Editing a nanobody against a Pseudomonas phage tail assembly chaperone-like protein

The target is a phage tail assembly chaperone-like domain-containing protein from Pseudomonas.

Target sequence, possibly a single domain of the protein: MNDVSIDVFPSLIPSKEGLELLEWSSIRVRRDQLLRETDHTQVQDCPLSDVQRTQAAAYRKLLRDVPQDVGDPFTVVWPEMPAFLQYSK

Starting nanobody (VHH), numbered sequentially rather than by an antibody scheme: EVQLVESGGGQVETGGSLRLSCQASGSTSSIKITAWFRQRPGKEREFVATILARGDSTTYGSSVKGRFTISRDNAKSTVYLQMNSLKPEDTAVYYCYAFLRGGSSWGQGTQVTVSS

The two are predicted to dock like this:
């Protein structure tokens, strides 16, 4: 059936480093999207309780730390978005 | 799952000090950030302080900055709130709150009463 030639393996299949680079790029795009979706929680006049404001700030801190917390992009576990934001999307 | 138990509350005179403890049990390695909140009589819960589980970052509410210090002891899975120069306005139930990898957890609270 599908036979990958051993001699062409490196040229047909991206290297481990190449796959990791692509996955890191995808991770940063998703992190930036989640930060943008929650930017409104950081403006001074957003009507949030102190608990909600703290939850949003903590979530965003954890998002910014995702690339620094793991060395292997395929083992990333995303922080959970606070519940009050999940239902307002 | 993570359970949080606060302790160290009590009655103290204005100007006094107390140290609150928040001891975590269960899947404590999942804790990323620990916070203290308080609920003063007739008020909503308000932010007091946060500390990262790793690293050195701390933040404080404006009404307690300079008087309260949050710290942690990772070996004991415990976060502390050192409260100095206490005022009657600090009278509240103090709650520990943990941000986990997958969710969050509240403690049941400990009463602090500051008498004049």
């Amino acid at each position: 059936m599908n036979d990958v030639s051993i001699d062409v393996f490196p040229s047909l299949i991206p290297s481990k480093e190449g796959l990791e680079l692509l996955e890191w790029s995808s991770i940063r795009v998703r992190r930036d999207q989640l930060l943008r979706e929650t930017d409104h929680t950081q403006v001074q006049d957003c009507p949030l309780s102190d608990v909600q404001r703290t939850q949003a700030a903590a979530y965003r801190k954890l998002l910014r730390d995702v690339p620094q917390d793991v060395g292997d992009p395929f083992t990333v576990v995303w922080p959970e978005m606070p519940a009050f934001l999940q239902y307002s999307k | 799952e993570v359970q949080l138990v606060e302790s160290g509350g009590g009655q103290v005179e204005t100007g006094g000090s107390l140290r609150l403890s928040c001891q975590a049990s269960g899947s404590t390695s999942s804790i990323k950030i620990t916070a203290w909140f308080r609920q003063r009589p007739g008020k909503e819960r308000e932010f007091v302080a946060t500390i990262l589980a790793r690293g050195d970052s701390t933040t404080y509410g404006s009404s307690v900055k300079g008087r309260f210090t949050i710290s942690r002891d990772n070996a004991k899975s415990t976060v502390y709130l050192q409260m100095n120069s206490l005022k009657p306005e600090d009278t509240a139930v103090y709650y520990c709150y943990a941000f986990l990898r997958g969710g969050s957890s509240w403690g049941q609270g400990t009463q602090v009463t500051v008498s004049s």

All structures and binding outcomes here are computed predictions, and none has been measured.

Design 1. Two edits are made in the binder's CDR3 loop, phenylalanine 99 to glutamine and arginine 101 to valine. All told, the variant is predicted to bind more weakly than the starting design, which remains the incumbent. In the incumbent, Phe99 lies against Thr54, Gln55 and Ala58 on a target helix, and Arg101 rests on Val77 in a target loop. The variant cannot be placed reliably on the target, so its contacts are unknown, and either edit could be responsible.

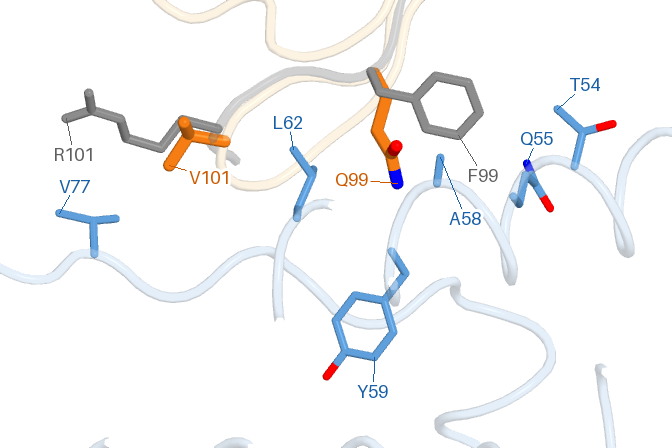
Phenylalanine 99 to glutamine and arginine 101 to valine, laid onto the earlier pose, with old side chains gray, new ones orange and target residues, including Thr54, Gln55, Ala58 and Val77, blue. The close-ups each come from a single predicted structure, whose polar contacts are dashed; the description keeps to bonds found in a majority of the models.

Design 2. Phenylalanine 99 to glutamine is now paired with arginine 101 to tyrosine. The change seems to hurt predicted binding, and the incumbent stays. Tyrosine could in principle cover the target's nonpolar Val77 in place of the arginine, but no dependable pose emerges to show this. Both designs so far put a polar amide where the Phe99 ring meets the helix, which casts suspicion on that edit without isolating it.

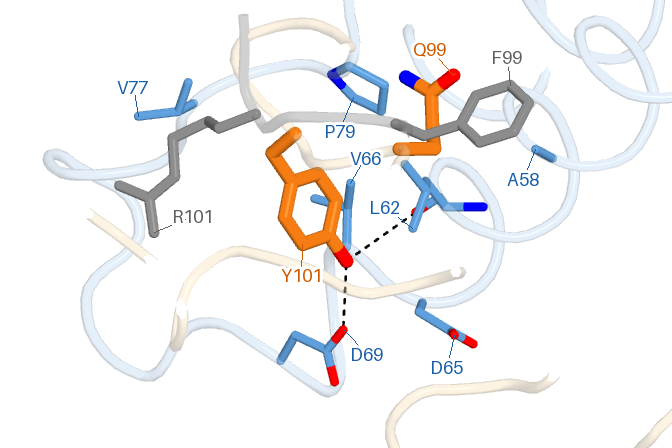
Phenylalanine 99 to glutamine and arginine 101 to tyrosine, with target residues including Ala58, Leu62, Asp69 and Val77.

Design 3. The only edit is phenylalanine 99 to leucine. It would seem to leave computed affinity lower, and it is not kept. Leucine is still hydrophobic, but it lacks the broad, flat face that phenylalanine offers to the target's Thr54, Gln55 and Ala58. The variant's placement is uncertain, so it is only an inference that shape and size matter here as well as hydrophobicity.

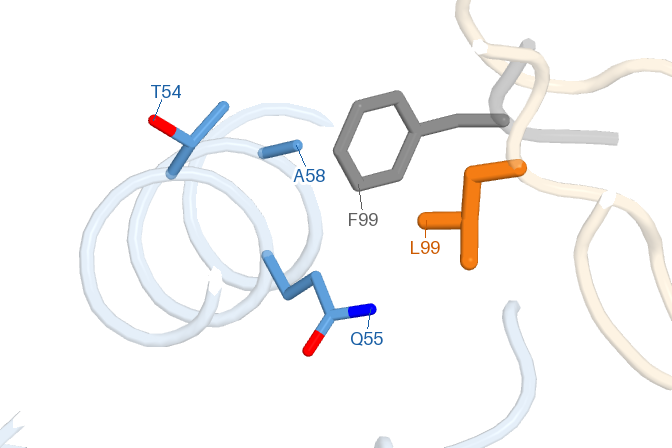
Phenylalanine 99 to leucine, beside target Thr54, Gln55 and Ala58.

Design 4. Isoleucine 33 to methionine in CDR1 comes with glycine 103 to alanine in CDR3. Provided both are present, the binder's hold is expected to loosen, so neither is carried forward. In the incumbent, Ile33 sits against the target's Ala58 and Leu62, and the Gly103 backbone hydrogen-bonds to the target's Glu80. Flexible methionine may fit the helix less snugly, or alanine's methyl group may disturb the loop, but the variant gives no trustworthy pose to distinguish these ideas.

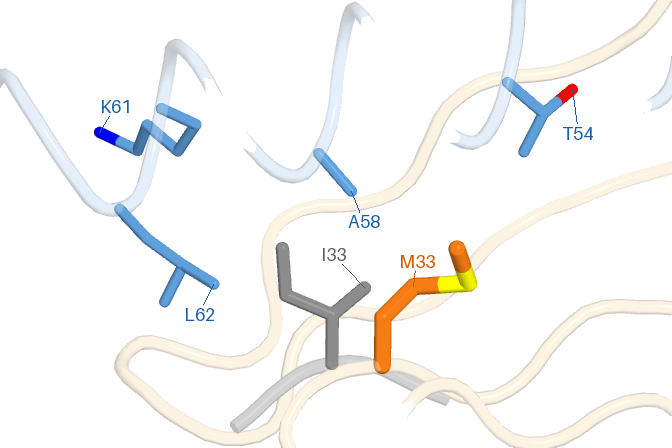
Isoleucine 33 to methionine, with target Thr54, Ala58, Lys61 and Leu62.

Design 5. The edit is leucine 52 to alanine, in CDR2. Set against the incumbent, the variant shows superior predicted binding and takes its place. Leu52 presses on the target's Lys61, whereas Ala52 only grazes it. Reduced contact does not by itself explain a gain. Possibly the smaller side chain leaves the long, charged lysine more room, or lets CDR2 settle more comfortably on the helix.

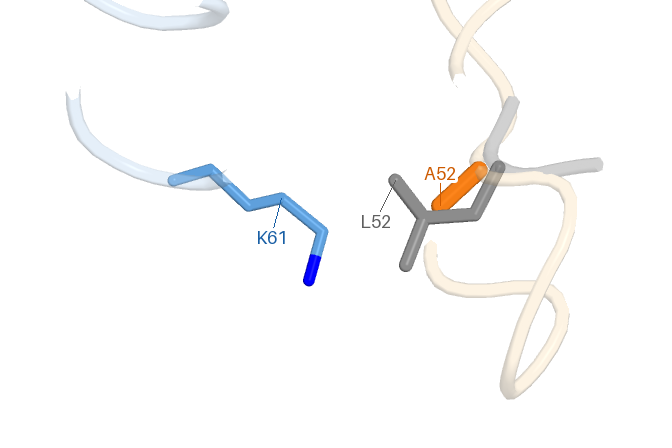
Leucine 52 to alanine, next to target Lys61.

Design 6. With Ala52 in place, the edit is arginine 101 to isoleucine. The modelled interaction loses a great deal of strength against the incumbent, and Arg101 stays. Isoleucine would seem a natural partner for the target's Val77, which the arginine touches, so that contact does not explain the loss, and the new contacts cannot be established. In this sequence context, the loop may rely on arginine's reach or polarity.

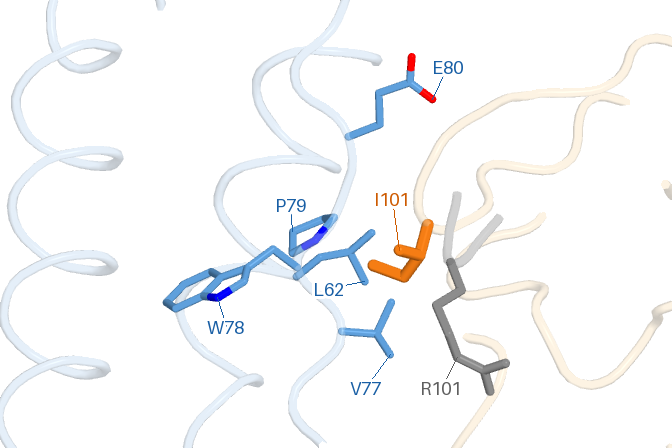
Arginine 101 to isoleucine, laid onto the earlier pose, with target Leu62, Val77, Trp78, Pro79 and Glu80.

Design 7. The edit is phenylalanine 99 to alanine. All told, this variant is predicted to bind far more weakly, and it is dropped. A methyl group can hardly span the target's Thr54, Gln55 and Ala58 as the ring does. No reliable complex is obtained, but lost packing against the helix is the likely cause.

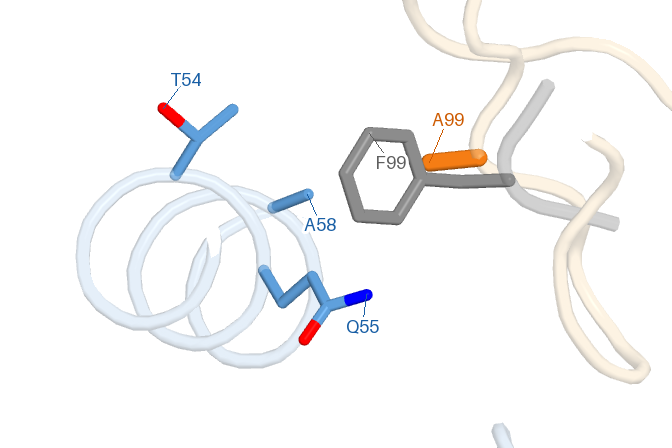
Phenylalanine 99 to alanine, facing target Thr54, Gln55 and Ala58.

Design 8. Phenylalanine 99 to leucine returns, this time alongside the retained Ala52. The change seems to hurt predicted binding badly, and the incumbent stands. The variant again has no well-defined position on the target. Leucine fares poorly with either residue at position 52, supporting the idea that a branched aliphatic group cannot replace the ring on this helix.

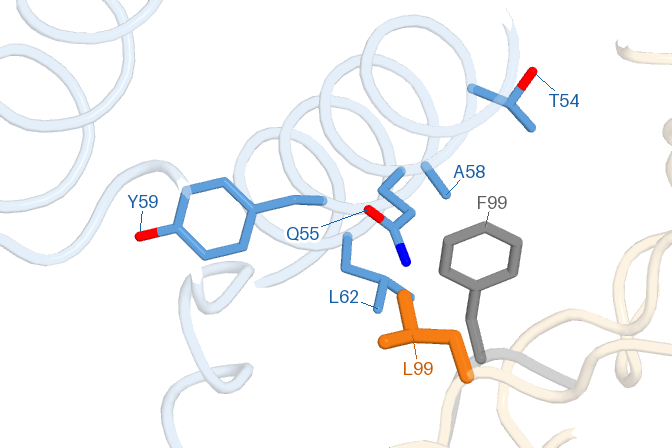
Phenylalanine 99 to leucine, with target Thr54, Gln55, Ala58, Tyr59 and Leu62.

Design 9. Phenylalanine 99 to glutamine is made on its own. It would seem to leave computed affinity much lower, so Phe99 is retained. Glutamine might conceivably hydrogen-bond to the target's Thr54 or Gln55, but no credible pose shows it replacing the ring's contacts. This edit is damaging enough alone that designs 1 and 2 say little about valine or tyrosine at position 101.

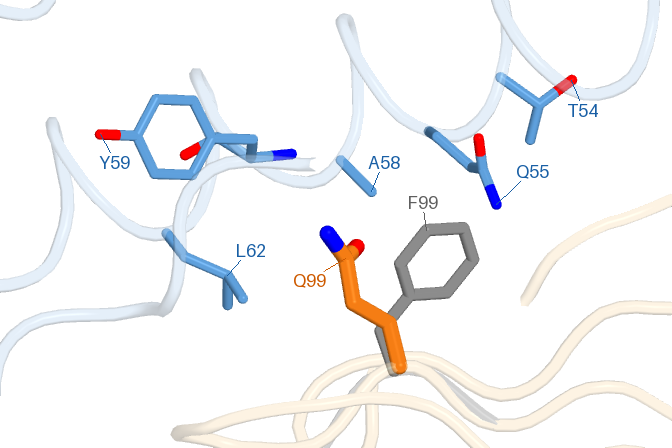
Phenylalanine 99 to glutamine, laid onto the earlier pose, with target Thr54, Gln55, Ala58, Tyr59 and Leu62.

Design 10. The edit is arginine 54 to phenylalanine, in the binder's CDR2. Provided it is present, the hold on the target is expected to loosen, and the incumbent is unchanged. Arg54 forms a salt bridge with the target's Asp69, which an uncharged ring cannot do. The variant's own contacts are unresolved, but the result suggests that this acidic part of the target prefers a positive partner.

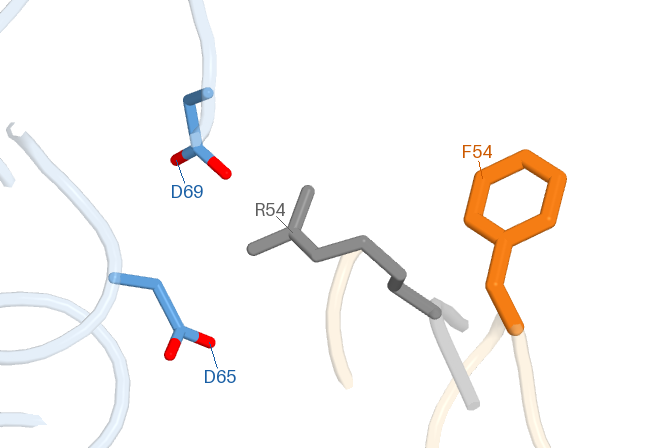
Arginine 54 to phenylalanine, near target Asp65 and Asp69.

Design 11. The edit is tyrosine 97 to histidine, at the start of CDR3. Compared with the incumbent, its modelled binding is found to be superior, and His97 is carried forward with Ala52. Tyr97 both leans on and hydrogen-bonds to the target's Gln55, while the smaller histidine keeps only the hydrogen bond. Further along the loop, binder Arg101 gains a salt bridge to target Asp69 and a backbone-to-backbone hydrogen bond with target Glu80. The benefit may therefore be indirect, with the smaller ring allowing CDR3 to seat differently.

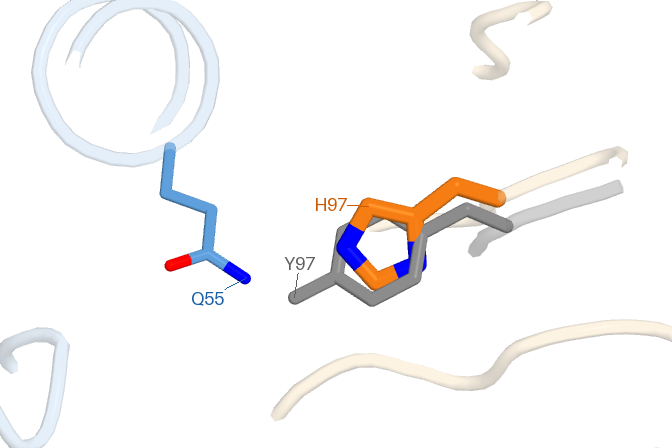
Tyrosine 97 to histidine, beside target Gln55.

Design 12. Alanine 52 to asparagine is combined with the reversal of histidine 97 to tyrosine. The predicted interaction loses much of its strength against the incumbent, and both edits are discarded. In the incumbent, Ala52 now rests against target Lys61 and His97 hydrogen-bonds to target Gln55, but the variant cannot be positioned with confidence. Restoring tyrosine presumably gives up the previous gain, and asparagine may crowd the lysine, though their shares cannot be separated.

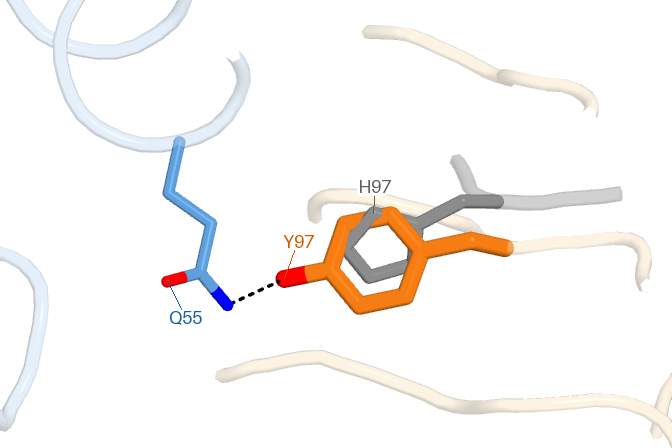
Histidine 97 to tyrosine, beside target Gln55.

Design 13. The edits are arginine 101 to asparagine and glycine 102 to arginine, neighbors in CDR3. All told, the variant is predicted to bind more strongly, and it becomes the incumbent. Position 101 gives up its salt bridge to target Asp69 and its contact with Val77, but meets Pro79 and keeps the backbone bond to Glu80. Arg102, like the glycine before it, only brushes Glu80. Elsewhere, binder Arg54 gains packing against target Asp65 and a hydrogen bond to Gln68, while binder His97 loses its bond to Gln55. A shift that favors CDR2 may outweigh the losses, but neither edit can be credited alone.

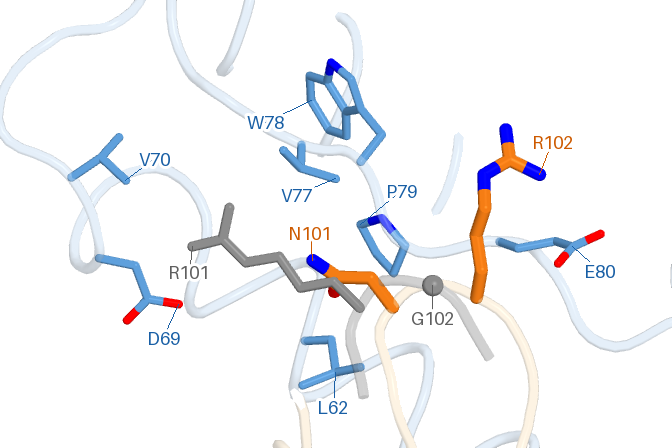
Arginine 101 to asparagine and glycine 102 to arginine, with target residues including Asp69, Val77, Pro79 and Glu80.

Design 14. Alanine 52 to valine comes with arginine 102 to serine. The change seems to hurt computed binding, and the incumbent stays. Local contacts hardly differ, since Val52 still lies against target Lys61 and Ser102 still only skims target Glu80. However, binder Arg54 loses its packing on Asp65 and its hydrogen bonds to the side chain and backbone of Gln68, while binder His97 regains its bond to Gln55. This roughly reverses the trade in design 13, suggesting that the Arg54 contacts are worth more than the His97 bond. Which edit drives the shift is unknown.

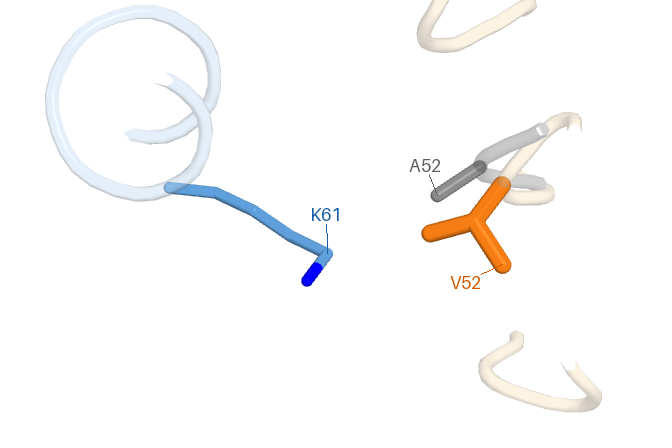
Alanine 52 to valine, next to target Lys61.

Design 15. The edit is phenylalanine 99 to isoleucine. It would seem to leave predicted affinity far lower, and it is not adopted. The incumbent's ring still covers target Thr54, Gln55 and Ala58, whereas the variant finds no convincing placement. As with leucine, a nonpolar side chain without the flat ring appears insufficient.

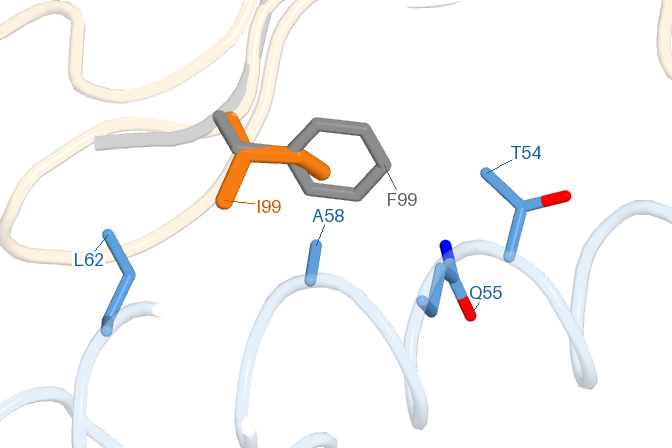
Phenylalanine 99 to isoleucine, laid onto the earlier pose, with target Thr54, Gln55, Ala58 and Leu62.

Design 16. Serine 57 to glutamate in CDR2 is paired with asparagine 101 to isoleucine. Provided both are present, the binder's hold is expected to tighten, and both are kept. Ser57 scarcely reaches target Lys61, while Glu57 lies against it and brings a complementary charge, although no salt bridge is seen between them. Ile101 keeps the contact with target Pro79 and the backbone bond to Glu80, and adds nonpolar packing on Val77. Binder Arg102 now settles against Val77 and Glu80 and hydrogen-bonds to the backbone of target Trp78. Neither edit is isolated. Isoleucine at 101 is strongly unfavorable in design 6, so its effect probably depends on its surroundings, which now include His97, Arg102 and Glu57.

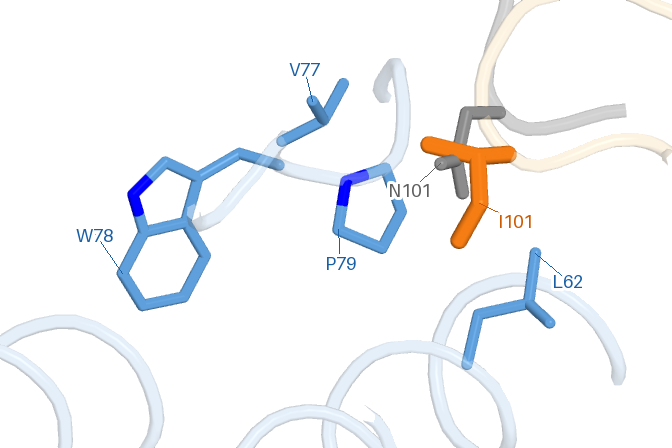
Asparagine 101 to isoleucine, with target Leu62, Val77, Trp78 and Pro79.

Design 16 is the best overall, differing from the start by Ala52, Glu57, His97, Ile101 and Arg102. It is predicted to bind far better than the starting nanobody, and its interface is modelled with moderate confidence.

Final sequence: EVQLVESGGGQVETGGSLRLSCQASGSTSSIKITAWFRQRPGKEREFVATIAARGDETTYGSSVKGRFTISRDNAKSTVYLQMNSLKPEDTAVYYCHAFLIRGSSWGQGTQVTVSS

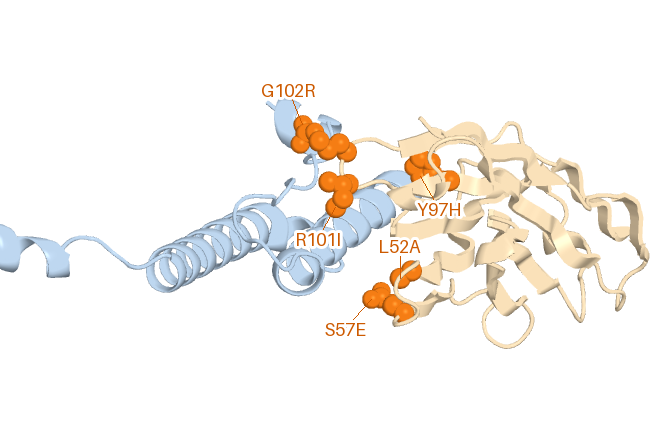
The whole final complex, with the target pale blue, the binder pale orange and the side chains that differ from the start as orange spheres.

The predictions favor a binder that covers the target's helical surface from Asp50 to Asp69 and also engages its loop from Val77 to Glu80. The clearest preference is for the aromatic ring of binder Phe99 over target Thr54, Gln55 and Ala58. Beside it, binder Ile33 covers Ala58, Lys61 and Leu62, and binder Lys32 also touches Leu62. The framework aromatics Phe37, Phe47 and Trp106, none of them edited, cover the patch formed by target Asp50, Val51 and Thr54.

In CDR2, the favored arrangement is a small alanine at 52, an arginine at 54 reaching target Asp65, Gln68 and Asp69, and acidic residues around target Lys61. Of those acids, Asp56 makes a salt bridge but is untested, and Glu57 is tested only in a pair. In CDR3, histidine is preferred to tyrosine at 97, although its bond to Gln55 does not persist. Nonpolar Ile101 and the long side chain of Arg102 together cover the target loop, while the binder backbone at 101 and Gly103 hydrogen-bonds to Glu80.

The predictions argue against aliphatic or amide replacements for Phe99, against exchanging Arg54 for a nonpolar ring, and against introducing Ile101 without its accompanying edits. Larger residues at 52 and the combination of Met33 with Ala103 also look best avoided, though that evidence comes mostly from paired edits.